# Designing a minibinder against a NifU C-terminal domain protein

The target is the NIF system FeS cluster assembly NifU C-terminal domain-containing protein from Burkholderiaceae.

Target sequence: MSAQLDDFRRALTPTREGLEAAGFDFEVSEVEGRMKLKVIAGAGACEDCLVPKSLFRDMAVAEIREAGLPERDFDIVYPVDGRRS

Starting binder: SKARALRNMRLREVKVLRQQIRAVSTGEEAKRGLATLDELERRVRETPDDELLEFNKKMLKILAPLEEFVDENQ

This is the structural model for those sequences.
């Protein structure tokens, strides 16, 4: 029996609730076997309240591990990824 | 509550970074980083609910160099 996307969403609830409290939405999806963790800025989002992606990844990995779920590769998307336009 | 969710997220960040520092080093810089995290944890627990968002900005400036330290020592 393989873990399902909803199990991962449930395990990441503490992270989602913290992000929502800072004005962000948090989406978990799966694309071609990779899990995508997307942070979306809502109105009034505290953009100075986001940790570096590397720490965010480590937190997500820890929460997945604590839930007993298999490790997965993550693609992390922040509202401002440093790409110049 | 929003304040509780914010505080819990900050405490988890301290917990994870503490574990990472311990995994990569036992030297004096690592010991200073751990002491910094202990004080930060105390401040997260003591900061009033209506000051947490402003405190978060200060906290993230402190956490970033420690994450860089971990990256450099892996």
């Amino acid at each position: 029996m393989s873990a399902q996307l909803d199990d991962f969403r449930r395990a990441l609830t503490p992270t989602r609730e913290g992000l929502e409290a800072a004005g962000f939405d948090f989406e978990v999806s799966e694309v071609e076997g990779r899990m995508k963790l997307k942070v979306i800025a809502g109105a009034g989002a505290c953009e100075d309240c986001l940790v570096p992606k590397s720490l965010f990844r480590d937190m997500a990995v820890a929460e997945i591990r604590e839930a007993g779920l298999p490790e997965r590769d993550f693609d992390i998307v922040y509202p401002v990824d440093g790409r110049r336009s | 509550s929003k304040a509780r969710a914010l505080r819990n997220m900050r405490l988890r960040e301290v917990k994870v970074l503490r574990q990472q520092i311990r995994a990569v080093s036992t030297g004096e810089e690592a010991k200073r980083g751990l002491a910094t995290l202990d004080e930060l944890e105390r401040r997260v627990r003591e900061t009033p609910d209506d000051e947490l968002l402003e405190f978060n900005k200060k906290m993230l400036k402190i956490l970033a160099p420690l994450e860089e330290f971990v990256d450099e020592n892996q």

Every structure and binding effect described here is computed, not measured.

## 1. p.Met9Ile

Met9, in the binder's first helix, rests against target Gly18 and Leu19. With p.Met9Ile, the binder is predicted to bind less tightly. Ile9 trades Leu19 for target Thr15 and Met59, and binder Glu67 loses its hydrogen bond to target Ser54. A shorter, branched side chain may fit less well than flexible methionine.

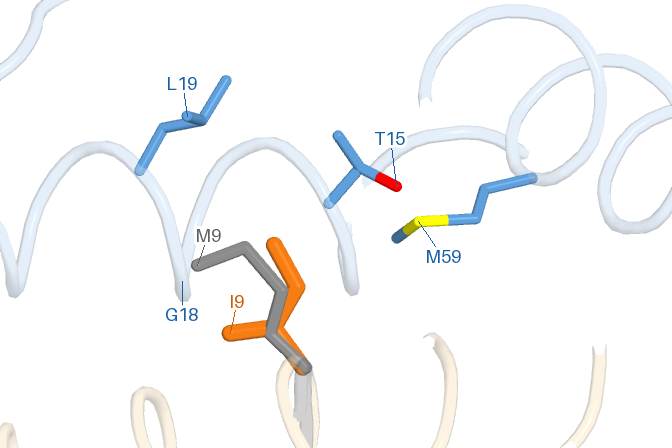
The p.Met9Ile mutation (old side chain gray, new orange) with target Thr15, Gly18, Leu19 and Met59 (blue). Here and below, any dashes link polar atoms that lie close in one sampled model; some don't hold up in repeat predictions, and the text doesn't count them.

## 2. p.Glu13Leu + p.Gln20Met

In the same helix, Glu13 lies against target Val51 and Met59, while Gln20 grazes target Asp58. Judged against the template, this variant's predicted hold is firmer, and it becomes the new template. Both new side chains reach target Leu55, as does binder Leu17. Nonpolar groups probably suit this hydrophobic patch, though neither mutation can be credited separately.

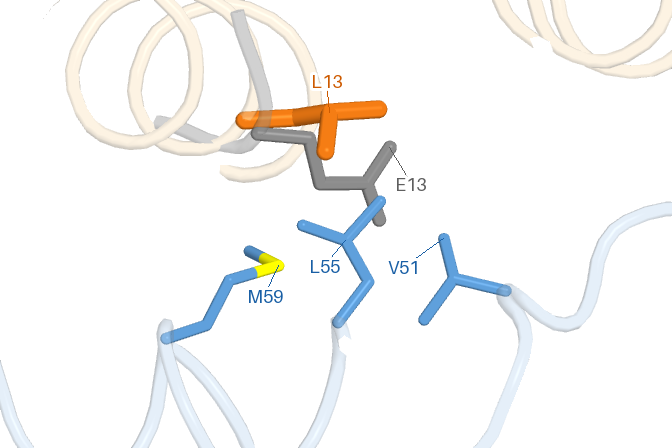
The p.Glu13Leu mutation with target Val51, Leu55 and Met59.

## 3. p.Leu6Tyr + p.Leu13Trp

Binder Leu6 covers target Ala21 and Ala22, and Leu13 meets target Val51, Leu55 and Met59. If these mutations are introduced, the target is expected to find the binder a much looser partner. Tyr6 loses Ala21, Trp13 loses Leu55, and contacts shift elsewhere. One or both rings may be too bulky.

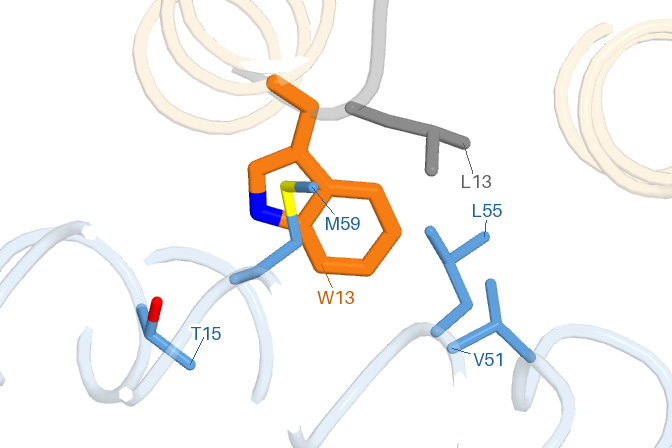
The p.Leu13Trp mutation with target Val51, Leu55 and Met59.

## 4. p.Lys2Ile + p.Arg12Tyr

Binder Lys2 touches target Ala21, and Arg12 forms salt bridges with target Glu63 and Glu66. With both replaced, predicted affinity falls sharply. No reliable bound arrangement emerges, so contacts cannot show which mutation is responsible.

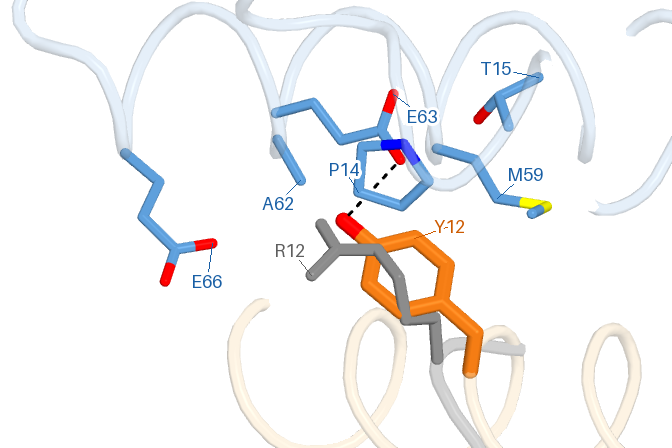
The p.Arg12Tyr mutation with target Met59, Glu63 and Glu66.

## 5. p.Arg12Leu + p.Leu60Ile

Arg12 pairs with those two target glutamates, while Leu60, in the binder's third helix, contacts target Cys49 and Val51. With these mutations, the binder is predicted to bind about as tightly, and the template stays. Leu12 gives up the salt bridges and lies against target Met59 and Glu63, while Ile60 adds target Leu50. The mutations may each be neutral, or they may cancel.

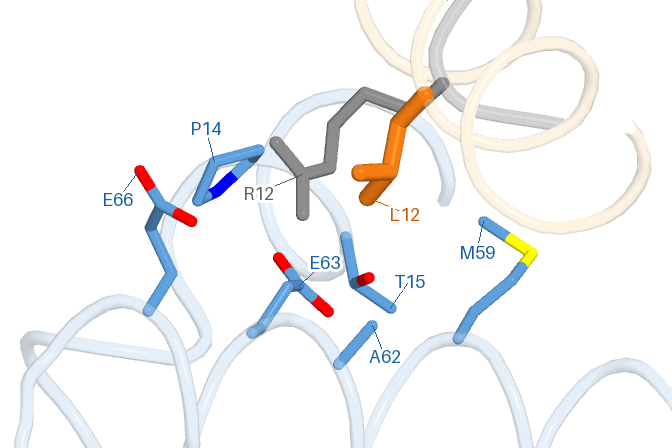
The p.Arg12Leu mutation with target Met59, Glu63 and Glu66.

## 6. p.Glu67Gln

Glu67, in the binder's third helix, sits against target Pro52 and Leu55. Compared with the template, the variant's modelled hold is looser. Gln67 keeps only Leu55, which binder Leu17 no longer reaches. Removing the charge may alter how this helix settles.

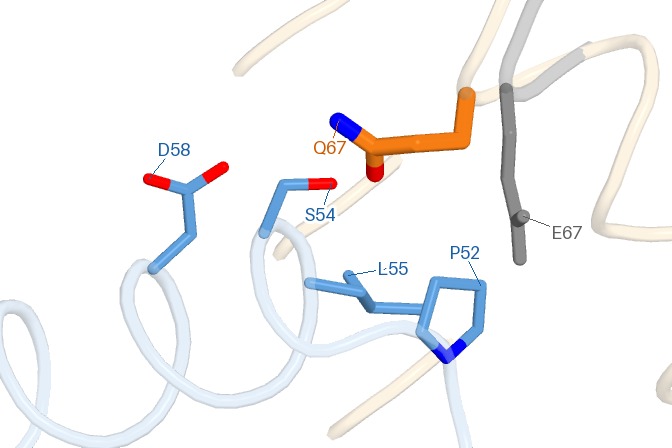
The p.Glu67Gln mutation with target Pro52, Ser54 and Leu55.

## 7. p.Arg12Leu

Binder Arg12, the partner of target Glu63 and Glu66, now changes alone. The target is expected to find this variant a tighter partner, and it becomes the template. Leu12 contacts target Met59 and Glu63, and binder Met9 also gains Met59. Covering that methionine plausibly outweighs the salt bridges, which often contribute little when exposed to water. By inference, p.Leu60Ile cancels this benefit in variant 5.

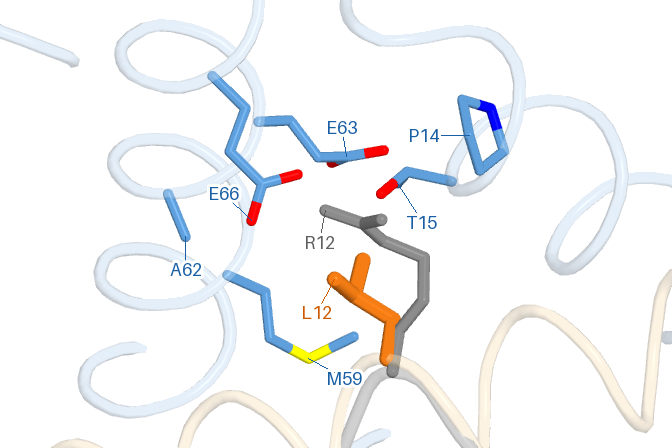
The p.Arg12Leu mutation alone, with target Met59, Glu63 and Glu66.

## 8. p.Leu13Ala

Binder Leu13 spans target Val51, Leu55 and Met59. With alanine here, affinity is predicted to decrease. Ala13 reaches only Met59, and binder Leu17 slips off Leu55. With these neighbors, a methyl group probably leaves the patch underfilled.

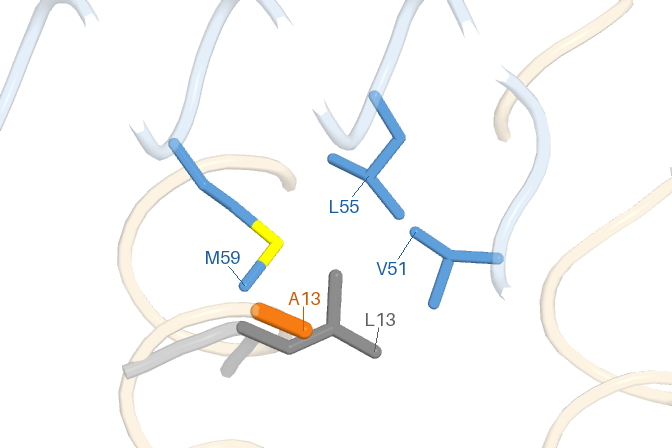
The p.Leu13Ala mutation with target Val51, Leu55 and Met59.

## 9. p.Asn56Thr

Asn56, in the binder's third helix, only brushes target Cys49. With p.Asn56Thr, the binder appears in the model to bind less tightly. Thr56 and binder Lys57 both gain contact with Cys49, while binder Glu67 exchanges target Leu55 for a hydrogen bond to target Ser54. These contacts offer no clear explanation, though threonine's branching is generally unfavorable in helices.

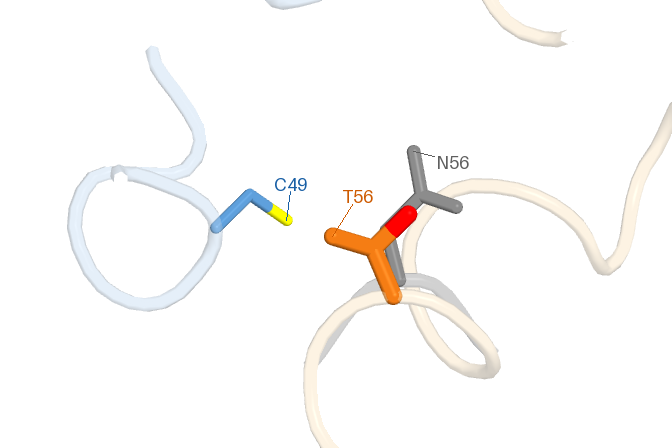
The p.Asn56Thr mutation with target Cys49.

## 10. p.Val16Leu

Binder Val16 faces Asp58 and Met59 on a target helix. Judged against the template, the variant's computed hold is far looser. Leu16 has the same partners, so the cause is not evident. The space may simply suit a shorter side chain.

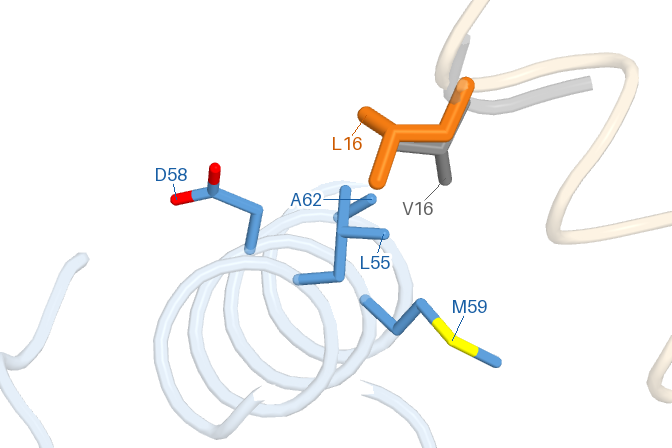
The p.Val16Leu mutation with target Asp58 and Met59.

## 11. p.Met59Ala + p.Leu60Ala

The binder's own Met59 has no lasting target contact, whereas its Leu60 covers target Cys49, Leu50 and Val51. If both are shortened, the target is predicted to find the binder a looser partner. Ala59 stays out of contact, and Ala60 merely skims target Asp48. Lost hydrophobic coverage may matter in this template, but so may changes within the binder.

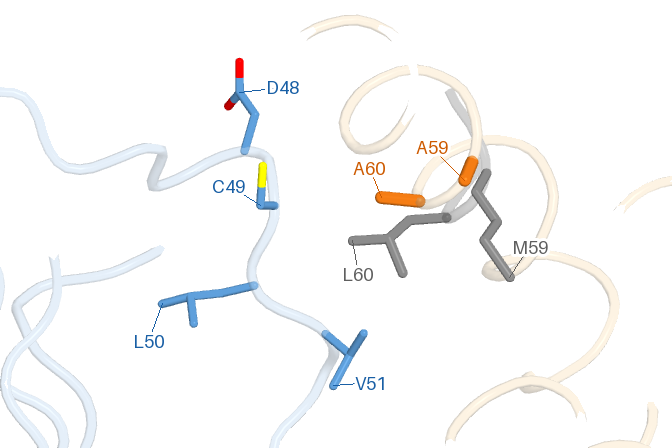
The p.Met59Ala + p.Leu60Ala mutations with target Asp48, Cys49, Leu50 and Val51.

## 12. p.Lys57Val

Lys57, in the binder's third helix, lies along target Cys46 and Asp48. With valine here, affinity is expected to drop steeply. Val57 keeps only Asp48. Lysine's length probably lets it reach the Cys46 loop, and its charge may complement the aspartate.

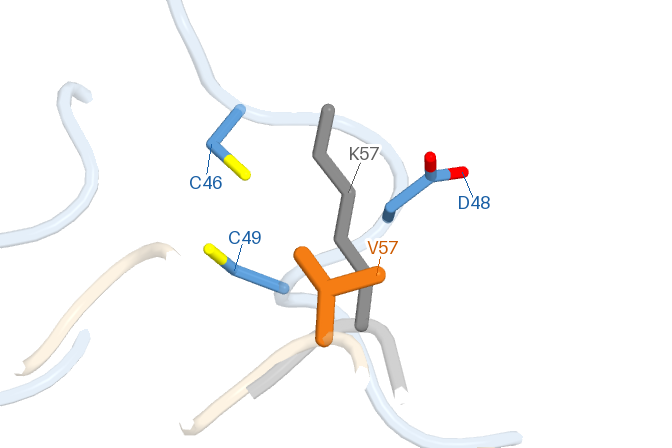
The p.Lys57Val mutation with target Cys46 and Asp48.

## 13. p.Lys2Met

Lys2, near the binder's amino terminus, leans on target Ala21. With p.Lys2Met, the binder is predicted to bind much less tightly. Met2 retains that contact, leaving the result unexplained. Variant 4 also removes this lysine, so its charge or polarity may matter.

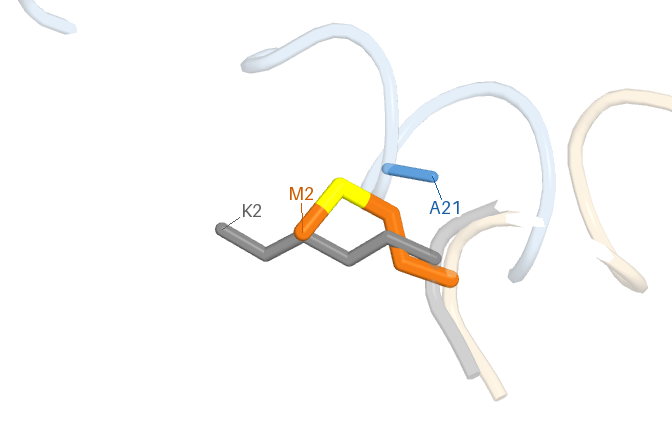
The p.Lys2Met mutation with target Ala21.

## 14. p.Leu6Ile + p.Glu67Gly

Binder Leu6 contacts target Ala21 and Ala22, and binder Glu67 contacts target Leu55. Beside the template, this variant's modelled hold is far weaker. Ile6 and binder Leu53 both lose Ala22, and Gly67 hardly reaches Leu55. Poorer packing, glycine's tendency to loosen helices, or both could be responsible.

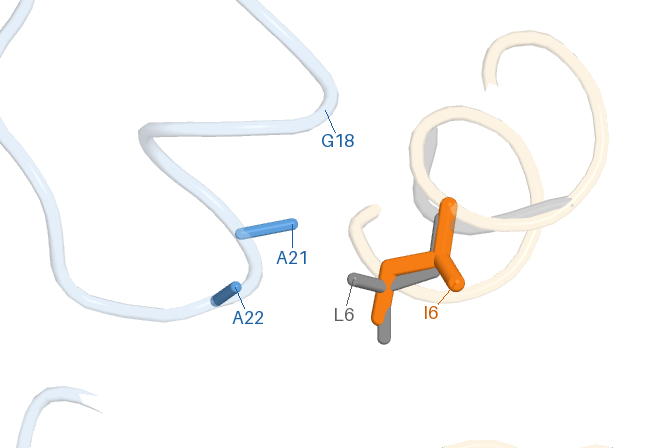
The p.Leu6Ile mutation with target Gly18, Ala21 and Ala22.

## 15. p.Leu6Met + p.Arg10Leu + p.Val16Lys + p.Gln19Leu

Along the binder's first helix, Leu6 meets target Ala21 and Ala22, Arg10 hydrogen-bonds to the backbone of target Cys49, Val16 meets target Asp58 and Met59, and Gln19 grazes target Glu66. The target is expected to find this variant a far looser partner.

Met6 keeps both alanines, but neither Leu10 nor Leu19 makes steady contact. Lys16 leaves Asp58 and gains target Ala62 and a salt bridge to Glu66. The lost backbone bond and the longer residue at 16 are plausible causes, though neither is isolated.

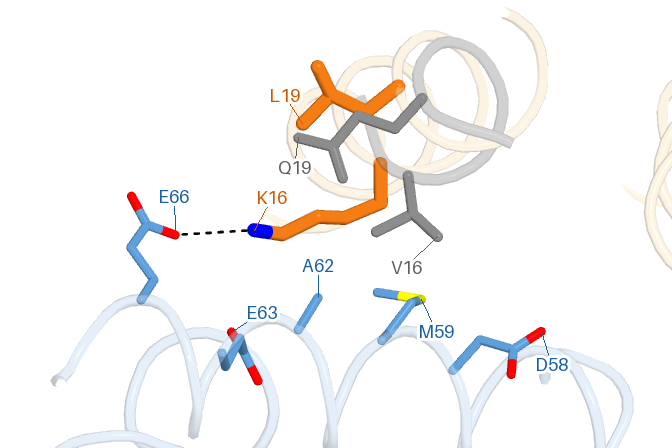
The p.Val16Lys + p.Gln19Leu mutations with target Asp58, Met59, Ala62 and Glu66.

## 16. p.Leu13Ala + p.Leu17Met + p.Leu60Ala + p.Ala64Asp

Binder Leu13 touches target Val51, Leu55 and Met59, and Leu17 shares Leu55. Binder Leu60 covers target Cys49 through Val51, while Ala64 has no stable partner. With all four replaced, predicted affinity increases, and this variant becomes the template.

Ala13 keeps Met59, Met17 keeps Leu55, and Ala60 keeps Cys49. Asp64 only brushes target Pro52 and Arg84. Elsewhere, binder Met9 gains target Phe56, and binder Val16 and Met20 gain Leu55. Both alanines also occur in variants with lower predicted affinity, so context matters. Together they may let the helices settle closer, but no single mutation earns the credit.

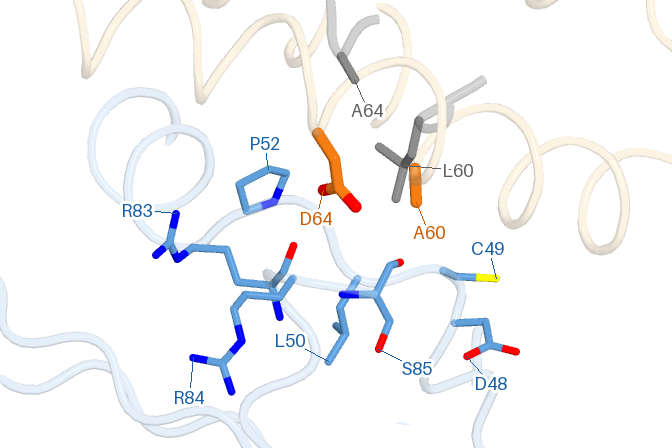
The p.Leu60Ala + p.Ala64Asp mutations with target Cys49, Pro52 and Arg84.

## The final design

Variant 16 is the best overall, with a confidently modelled interface and predicted binding far stronger than the starting binder's. It carries p.Arg12Leu + p.Glu13Ala + p.Leu17Met + p.Gln20Met + p.Leu60Ala + p.Ala64Asp.

Final binder: SKARALRNMRLLAVKVMRQMIRAVSTGEEAKRGLATLDELERRVRETPDDELLEFNKKMAKILDPLEEFVDENQ

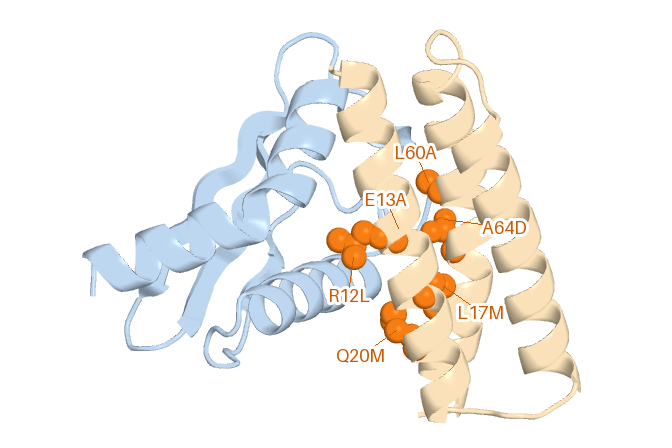
The final complex, with the target pale blue, the binder pale orange and side chains that differ from the start as orange spheres.

## What this target wants

The predictions favor nonpolar coverage of target Leu55 and Met59, supplied by binder Met9, Leu12, Ala13, Val16, Met17 and Met20. Position 9 does better with methionine than isoleucine, 12 with leucine than arginine, and 16 with compact valine than leucine. Positions 13 and 60 accept alanine within the final combination, so they are best considered together with their neighbors.

Around target Ala21 and Ala22, the predictions support keeping binder Lys2 and Leu6. At the target's Cys46–Cys49 stretch, they support Asn56, the long Lys57 and, less directly, Arg10 with its backbone hydrogen bond. Binder position 67, beside target Pro52 and Ser54, prefers glutamate.

They discourage beta-branched replacements at binder positions 9, 56 and 57, and more tentatively at 60. Aromatic rings at 6, 12 and 13 also fare poorly, although they are tested only in combinations. An added salt bridge or hydrogen bond does not by itself signal tighter predicted binding.